Designing an antibody Fv against a RES family NAD+ phosphorylase

A tryptophan, with its broad double ring, sits in a helix beside a glutamate at the site considered here. The target is a RES family NAD+ phosphorylase from Geoalkalibacter, possibly one domain of it, and the binder is an antibody Fv.

Target: MQVYRIARAQFARDLSGEGAALFGGRWNPRGEPLLYCANSTALAALEVLVHIDASLGLPKLARVTIEVPDEWIDPRAPIFFADERQCLRHGTNWLRSGESLCLKVLSATLPPVATDSFNLLINPAHPAFAAIHLLDARAFEFDSRLF

Starting design: VH: DVQLQESGPSLVKPSQTLSLTCSVTGDTIKKKAWSWIRKFPGNRLEYMGYVLSDTLNGYNPSLKSRISITRDTSKNQYYLDLNSVTTEDTATYYCANWPLRYWGQGTLVTVSA VL: DIVLTQSPATLSVTPGNSVSLSCRASQSVYSYLHWYQQKSHESPRLLIKAASTLASGIPSRFSGSGSGTDFTLSINSVETEDFGMYFCQQYYGALPTFGGGTKLEIK

A model of the two together, with the target as the first chain:
């Protein structure tokens, strides 16, 4: 399965998840690495777009393409919690359990009925992490009409 | 609940290969990592390695090329082979899941002439 | 390899008193550290997962704290069944490693 990230160009090839560790995220506490990916470029772009302040200038971005073998992806439906604190508790427990490589979650940027669009969270500390591959990192720019 | 059980010989002669089996019940061994650990007579624990798939494994560098961990998904079993054993390989051997929540009972293996 | 150094190597305690056991990692393992108890003739028993989370079925007199490189297992009011070996284990690095253990014995 191919999954995608939109990241700052200078960090595009870094799959360690340490960027998310610096401040924490919706699914990981501060200090604990987590790699956030989306199952489509459009969703990956949307996840970044909701936080862009165009008045501060647009950052230099890259689209990162990552191959994750299907055998490490649970076929069950993505999980969803409306409460961000519940997302953090669940993600923290899942990360610390170390029991699986990936967790499928619905994006907070879309209605929960959009189950065909999901984020794939990847635990860098899981031994199956060695099976993922960086396929490509290319410059990415938003269409100017989005601003 | 996941249960693990070690089986194999309790006595092995020096220079031979130590071969152990771990039988797993209550879960499939597919798509998960499975470990071998040993405890030496001085209460020192050593992580030996894991098997994750037919092509993904990780071994303790101190065991170098002496170790092989393999699996048979049709039997829901995984295996330890440790080549060219010496008396220093005398230990209690455990199988366990990743990340070492469920352990087998352990089996004492003595290496002596 | 990530080296875990446990101290003290042996800790003598009278039942009813409290103790703390130390585990220091050679590099950050974040919160990816487990604590185990091993009594004579038994398999290791998971006490604390992920540095601070009490494992299922473990008495509340056990607690864990720390992150990064310095970790502590605390036992409030030690009971006679608590004597045995205690190990820390990290699962952040490429392979898990264990500390050398602390033996908890009756004073």
């Amino acid at each position: 399965m191919q999954v995608y990230r939109i990241a700052r160009a200078q960090f595009a090839r870094d799959l360690s998840g340490e960027g998310a560790a610096l401040f924490g995220g919706r699914w990981n506490p501060r200090g604990e690495p987590l790699l956030y990916c989306a199952n489509s470029t459009a969703l990956a772009a949307l996840e970044v777009l909701v936080h862009i302040d165009a008045s501060l200038g647009l950052p230099k971005l890259a689209r990162v393409t990552i191959e994750v073998p299907d055998e490490w992806i649970d076929p069950r439906a993505p999980i969803f919690f409306a409460d961000e604190r519940q997302c953090l508790r669940h993600g923290t427990n899942w990360l610390r359990s170390g029991e699986s490589l990936c967790l499928k979650v619905l994006s907070a940027t879309l209605p929960p009925v959009a189950t065909d669009s999901f984020n794939l969270l990847i635990n860098p500390a899981h031994p199956a992490f060695a099976a993922i591959h960086l396929l490509d990192a290319r410059a990415f720019e938003f269409d100017s009409r989005l601003f | 609940d996941v249960q693990l059980q070690e089986s194999g010989p309790s006595l092995v002669k020096p220079s031979q290969t130590l071969s152990l089996t771990c039988s797993v019940t209550g879960d499939t061994i597919k798509k998960k990592a499975w470990s071998w650990i040993r405890k030496f007579p001085g209460n020192r624990l050593e992580y030996m390695g894991y098997v994750l798939s037919d092509t993904l494994n990780g071994y303790n560098p101190s065991l170098k090329s002496r170790i092989s961990i393999t699996r048979d998904t049709s039997k829901n079993q995984y295996y330890l082979d440790l080549n060219s054993v010496t008396t220093e390989d005398t230990a209690t051997y455990y199988c366990a899941n990743w990340p070492l929540r469920y352990w087998g009972q352990g089996t004492l293996v003595t290496v002596s002439a | 390899d990530i080296v875990l150094t446990q101290s003290p190597a042996t800790l003598s305690v009278t039942p009813g008193n409290s103790v703390s056991l130390s585990c220091r990692a050679s590099q950050s393992v974040y919160s990816y550290l487990h604590w185990y108890q091993q009594k004579s003739h038994e398999s290791p028993r998971l006490l604390i997962k992920a540095a601070s989370t009490l494992a299922s079925g473990i008495p509340s007199r056990f607690s864990g704290s720390g992150s990064g490189t310095d970790f502590t297992l605390s036992i409030n009011s030690v009971e006679t069944e608590d004597f045995g070996m205690y190990f820390c284990q990290q699962y952040y690095g490429a392979l898990p490693t264990f500390g050398g253990g602390t033996k908890l014995e009756i004073k």

All structures and binding outcomes here come from computation, and none has been measured. H: and L: mark the binder's heavy and light chains, and unprefixed residues belong to the target. Numbering is sequential along each chain, not by an antibody scheme. Each variant makes one replacement in the working design, the best so far, and is compared with it.

Q: Does L:Tyr91Arg, in CDR-L3, strengthen predicted binding?

A: No, predicted binding weakens. The tyrosine lies against Arg96 and hydrogen-bonds to its backbone, whereas the arginine variant has no reliable pose. Putting a positive charge beside Arg96 in place of a ring is a plausible cause. The tyrosine stays.

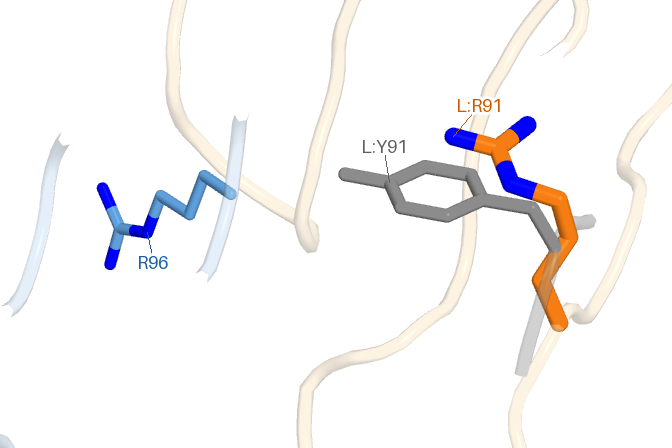
L:Tyr91Arg near Arg96, with the old side chain gray, the new one orange and target residues blue. Throughout, dashed lines are the polar contacts of just the one model drawn; the text goes by what most predictions agree on, which may be fewer bonds.

Q: How does L:Tyr30Phe, in CDR-L1, compare with the working design in predicted affinity?

A: It matches closely. Tyrosine rests on the loop residues Gly31, Glu32 and Pro33, and phenylalanine keeps Gly31 and Pro33. The hydroxyl seems dispensable, but removing it gains nothing, so tyrosine remains.

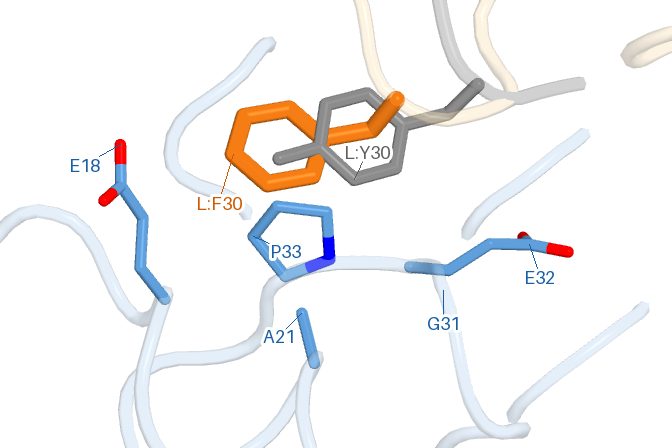
L:Tyr30Phe with Glu18, Gly31, Glu32 and Pro33.

Q: Should H:Pro99Ala, in CDR-H3, be expected to bind worse?

A: Yes, far worse, and it is dropped. The proline only grazes Ser97 and Gly98, yet with alanine the binder cannot be placed with confidence. Such light contact hardly explains the loss. Proline's constrained backbone may hold the loop in shape.

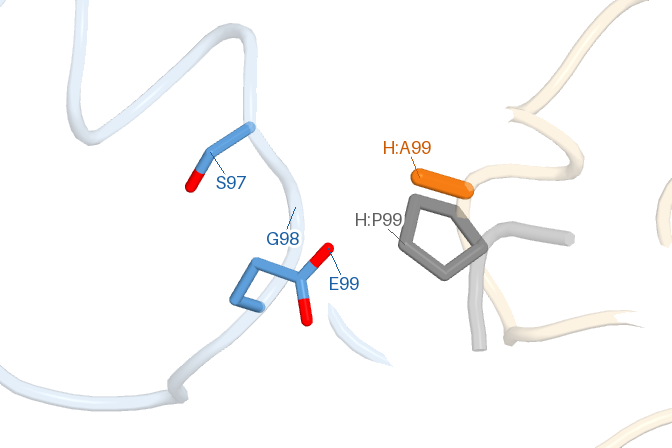
H:Pro99Ala with Ser97, Gly98 and Glu99.

Q: Is L:Ser31Thr, in CDR-L1, bad news for predicted binding?

A: Yes, predicted binding suffers badly. Serine just brushes Glu32 and Arg96, and threonine leaves the pose uncertain. The contacts offer little explanation, though branching next to the backbone may fit poorly here. Serine is retained.

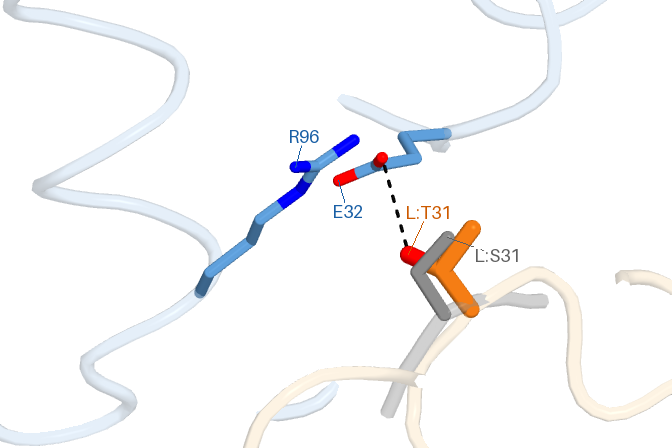
L:Ser31Thr beside Glu32 and Arg96.

Q: How does L:Tyr32Gln, in CDR-L1, fare in the model?

A: It fares far worse and is discarded. The tyrosine ring presses against Arg96 and Ala125, while glutamine yields no dependable arrangement. A flexible amide probably cannot supply the broad, flat surface that suits an arginine.

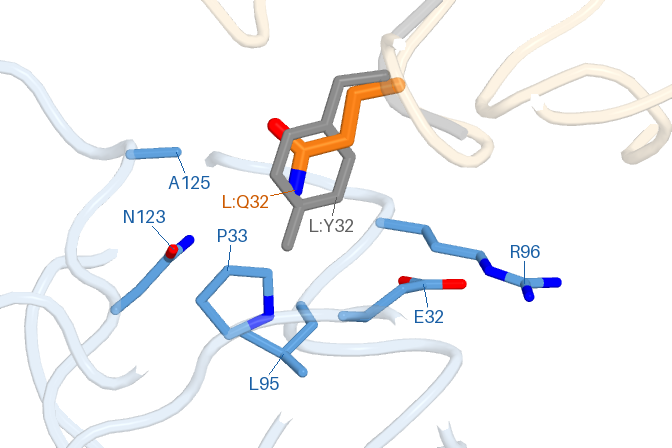
L:Tyr32Gln with Glu32, Arg96, Ala125 and their neighbours.

Q: Does L:Ala50Leu, in CDR-L2, bring stronger predicted binding?

A: No, predicted binding weakens greatly. Alanine sits against Arg96, and with leucine the model cannot settle on a complex. The larger side chain likely crowds an arginine already flanked by L:Tyr32 and L:Tyr91. Alanine stays.

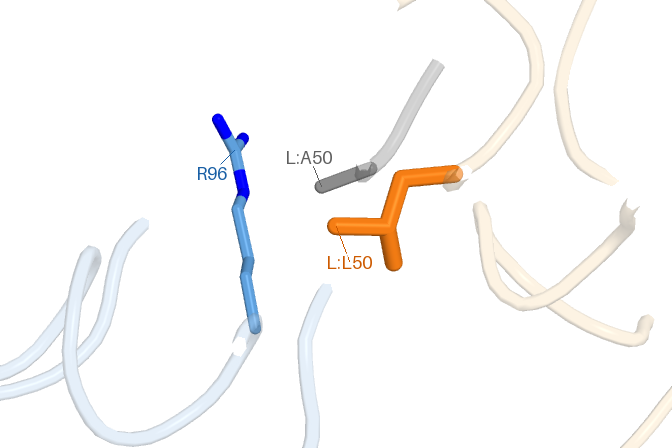
L:Ala50Leu next to Arg96.

Q: How does the predicted affinity of H:Leu52Val, in CDR-H2, compare?

A: It outperforms the working design and takes its place. Leucine touches Trp72 and Ala128, and valine keeps both while also meeting Pro127. A shorter nonpolar side chain may let this hydrophobic patch sit more snugly against the binder.

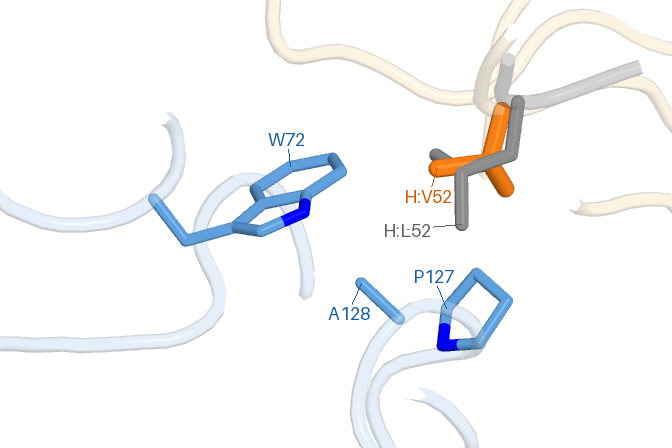
H:Leu52Val among Trp72, Pro127 and Ala128.

Q: Is H:Trp98His, in CDR-H3, expected to bind worse?

A: No, about the same. Both side chains lie against Pro127. Aromatic faces pair well with proline, and the smaller ring apparently suffices. With no gain, tryptophan is kept.

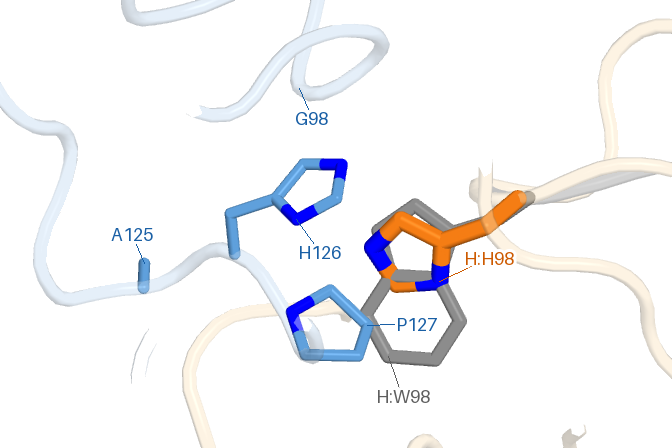
H:Trp98His with Gly98, Ala125, His126 and Pro127.

Q: Does H:Lys31Gly, in CDR-H1, hurt predicted binding?

A: No, predicted binding rises sharply, and glycine joins the working design. Lysine leans on Glu71 without forming a salt bridge, while glycine hydrogen-bonds to it through the backbone. H:Lys30 now touches Glu71, the framework residue H:Arg71 forms a salt bridge with it, and H:Asn97 hydrogen-bonds to Glu99, although H:Leu56 loses Ala128. Removing the side chain seems to let Glu71 reach better partners.

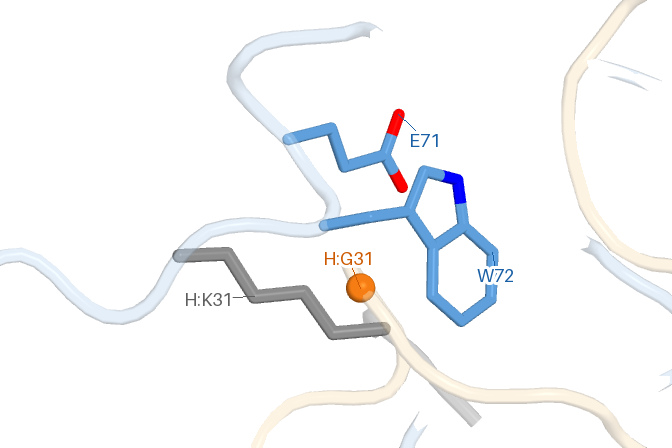
H:Lys31Gly beside Glu71 and Trp72.

Q: How does H:Ser53Tyr, in CDR-H2, fare in predicted binding?

A: It fares worse, so serine stays. Serine has no lasting contact, whereas tyrosine reaches Pro69, Glu71, Trp72 and Ala131 and hydrogen-bonds to Trp72. Meanwhile, L:Tyr32 gains a hydrogen bond to Glu32 but leaves Ala125. The added contacts do not explain the decline, though the bulky ring may shift the overall fit.

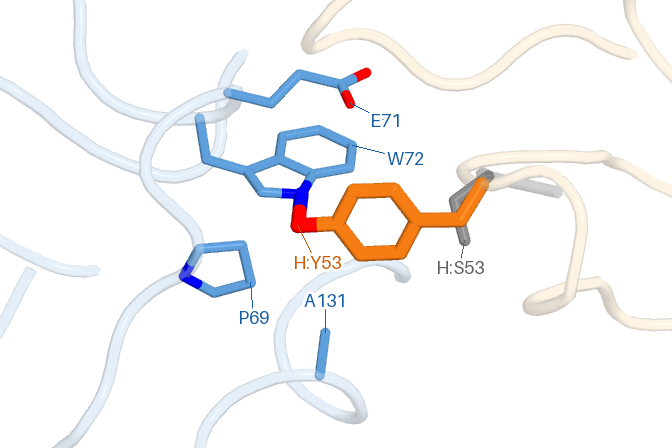
H:Ser53Tyr with Pro69, Glu71, Trp72 and Ala131.

Q: Does L:Tyr92Lys, in CDR-L3, strengthen predicted binding?

A: Yes, stronger binding is predicted, and lysine is carried forward. Tyrosine only skims Glu18 and Ala125, and lysine makes no persistent contact. L:Tyr32 gains a hydrogen bond to Glu32, while L:Tyr30 loses Gly31. The benefit seems indirect, perhaps from reduced crowding or a positive charge in an acidic neighbourhood.

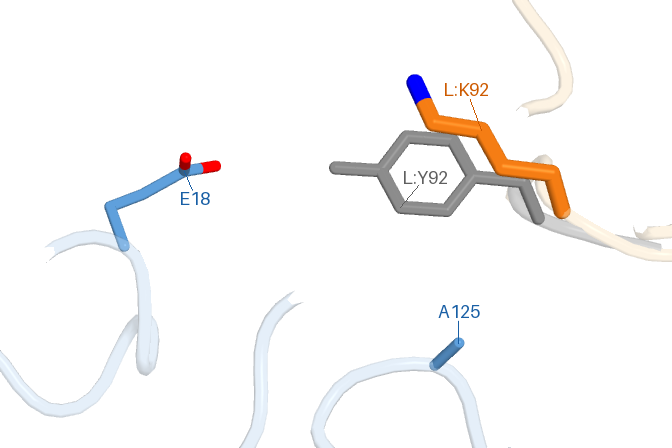
L:Tyr92Lys near Glu18 and Ala125.

Q: How does H:Val52Asn, in CDR-H2, compare in predicted affinity?

A: It falls far short, and valine remains. Asparagine keeps valine's contacts with Trp72 and Ala128 and adds a hydrogen bond to the Pro127 backbone. L:Gly93 also gains a backbone-to-backbone hydrogen bond with Ala125. However, the bonds from H:Asn97 to Glu99 and from L:Tyr32 to Glu32 disappear. Burying a polar amide in a hydrophobic patch probably costs more than the new bonds repay.

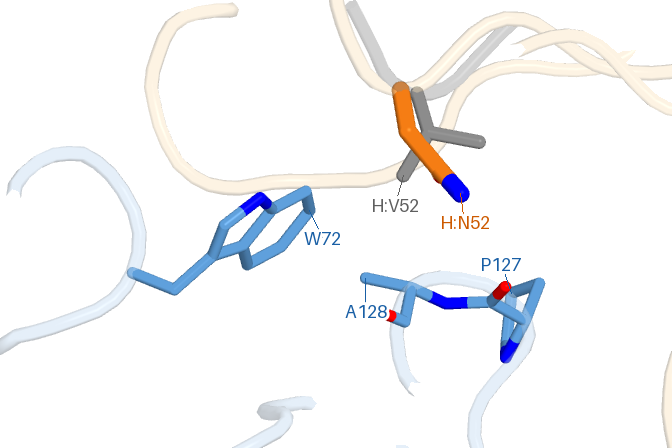
H:Val52Asn among Trp72, Pro127 and Ala128.

Q: Should L:Tyr30Phe be expected to bind worse in the current working design?

A: No, about the same. Either ring now rests on Glu32 and Pro33, which again suggests that the ring matters more than its hydroxyl. The working design is unchanged.

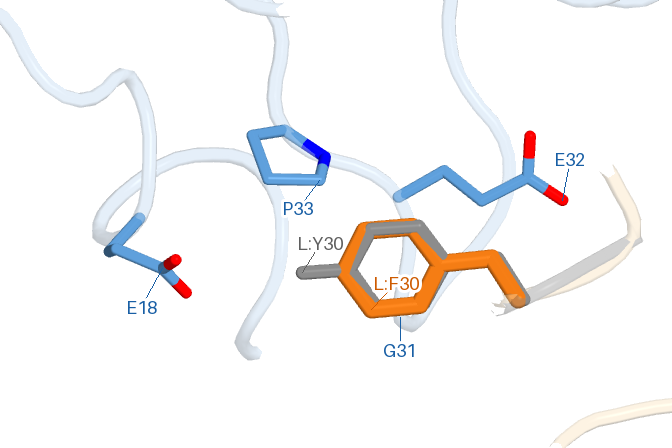
L:Tyr30Phe with Glu18, Gly31, Glu32 and Pro33.

Q: Is H:Ser53Asn, in CDR-H2, bad for predicted binding?

A: No, it is neutral, and serine stays. Asparagine makes glancing contact with Glu71, where serine has no steady partner. This position appears to accept a modest polar side chain more readily than a large ring.

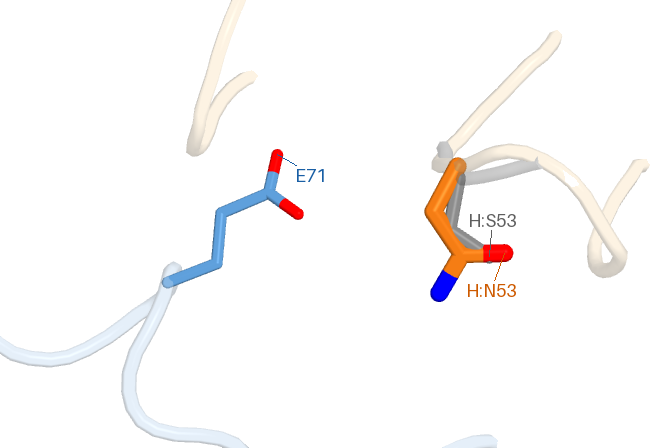
H:Ser53Asn near Glu71.

Q: How does H:Gly31Lys, which restores the original CDR-H1 residue, fare in the model?

A: It fares worse, and glycine is kept. The backbone hydrogen bond to Glu71 gives way to simple packing. H:Lys30 and H:Arg71 lose Glu71, and H:Asn97 loses Glu99. H:Ala33 and L:Ala94 pick up Pro127 and L:Tyr30 regains Gly31, apparently without making up the difference. An opposite charge beside a glutamate is no guarantee of benefit.

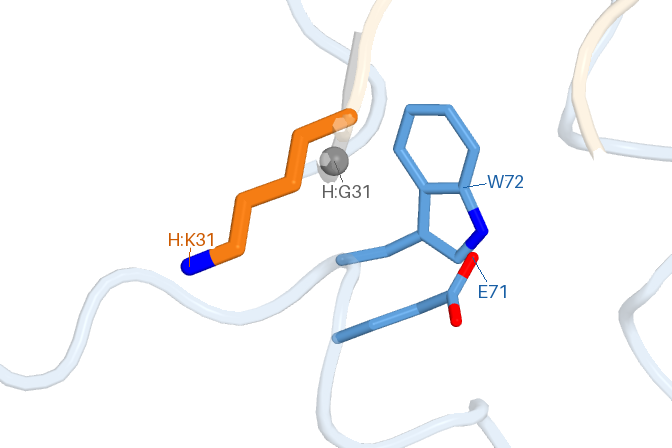
H:Gly31Lys beside Glu71 and Trp72.

Q: Does H:Gly31Ile, in CDR-H1, bring stronger predicted binding?

A: No, predicted binding weakens, so glycine stays. Isoleucine touches Glu71 and Trp72 but gives up the backbone hydrogen bond, and the same contacts of H:Lys30, H:Arg71 and H:Asn97 vanish. H:Ala33 and L:Ala94 again meet Pro127, and L:Tyr30 hydrogen-bonds to Glu18. Since charged and nonpolar side chains disrupt the same network, bulk is the likely problem.

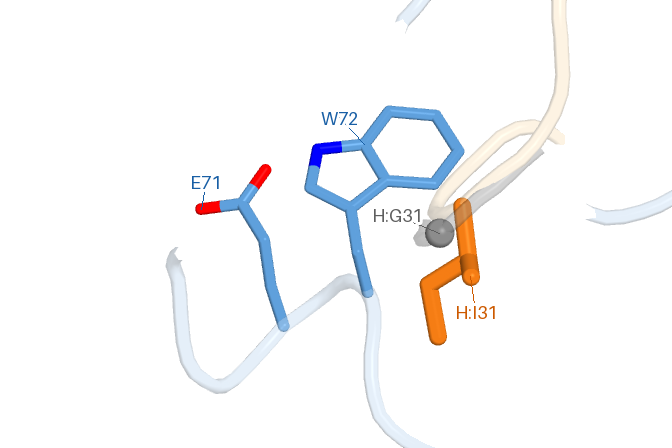
H:Gly31Ile beside Glu71 and Trp72.

Q: How does L:Ser31His, in CDR-L1, compare in predicted affinity?

A: It matches the working design closely and is not adopted. Serine by now sits against Arg96. Histidine keeps that contact and hydrogen-bonds to Glu32 and Arg96, but L:Tyr32 loses its bond to Glu32, so the changes may cancel. Size alone seems unlikely to explain threonine's poor showing, although that variant was made in an earlier design.

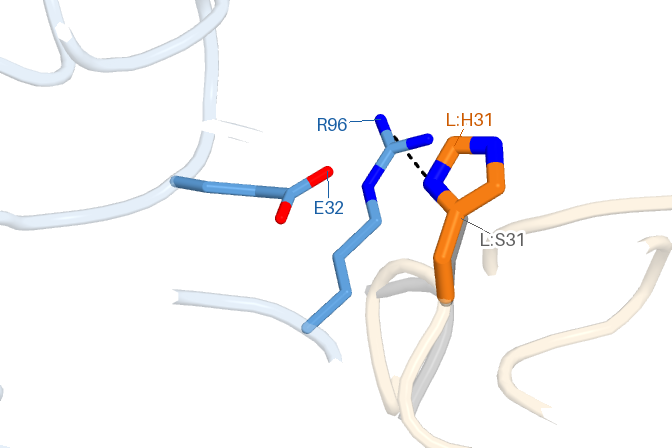
L:Ser31His beside Glu32 and Arg96.

The best design overall carries H:Leu52Val, H:Lys31Gly and L:Tyr92Lys. It is predicted to bind far better than the starting design, and its interface is modelled with confidence.

Final design: VH: DVQLQESGPSLVKPSQTLSLTCSVTGDTIKGKAWSWIRKFPGNRLEYMGYVVSDTLNGYNPSLKSRISITRDTSKNQYYLDLNSVTTEDTATYYCANWPLRYWGQGTLVTVSA VL: DIVLTQSPATLSVTPGNSVSLSCRASQSVYSYLHWYQQKSHESPRLLIKAASTLASGIPSRFSGSGSGTDFTLSINSVETEDFGMYFCQQYKGALPTFGGGTKLEIK

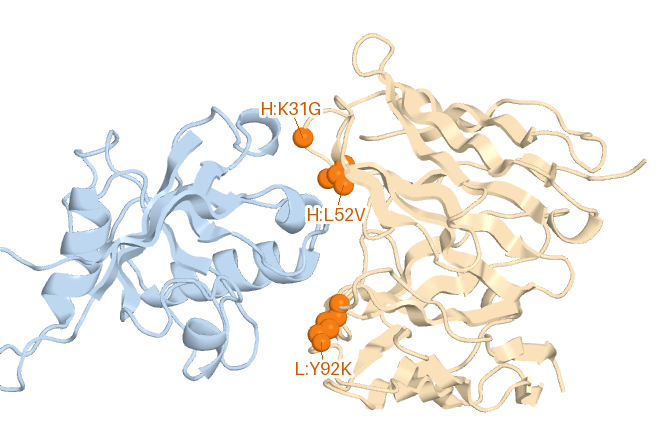
The final complex, with the target pale blue, the binder pale orange and side chains that differ from the start as orange spheres.

Around Arg96, the predictions favor tyrosines at L:32 and L:91 and a small alanine at L:50. Serine or histidine suits L:31, and either tyrosine or phenylalanine at L:30 covers Pro33. Lysine is preferred to tyrosine at L:92, though it has no steady partner.

At Glu71, they favor glycine at H:31, which appears to open access for the backbone and H:Arg71. The patch of Trp72, Pro127 and Ala128 prefers compact, nonpolar valine at H:52, with tryptophan or histidine at H:98 against Pro127. Proline is favored at H:99. H:Tyr50 on Pro127, H:Leu56 on Ala130 and Ala131, and H:Asn97 and H:Arg101 at Glu99 also contribute to the modelled interface, but are never varied.

The predictions argue against bulk at H:31, H:53 and L:50, a polar amide at H:52, threonine at L:31, and giving up the rings beside Arg96. Added contacts alone are a poor guide, since several variants gain them and are still predicted to bind worse.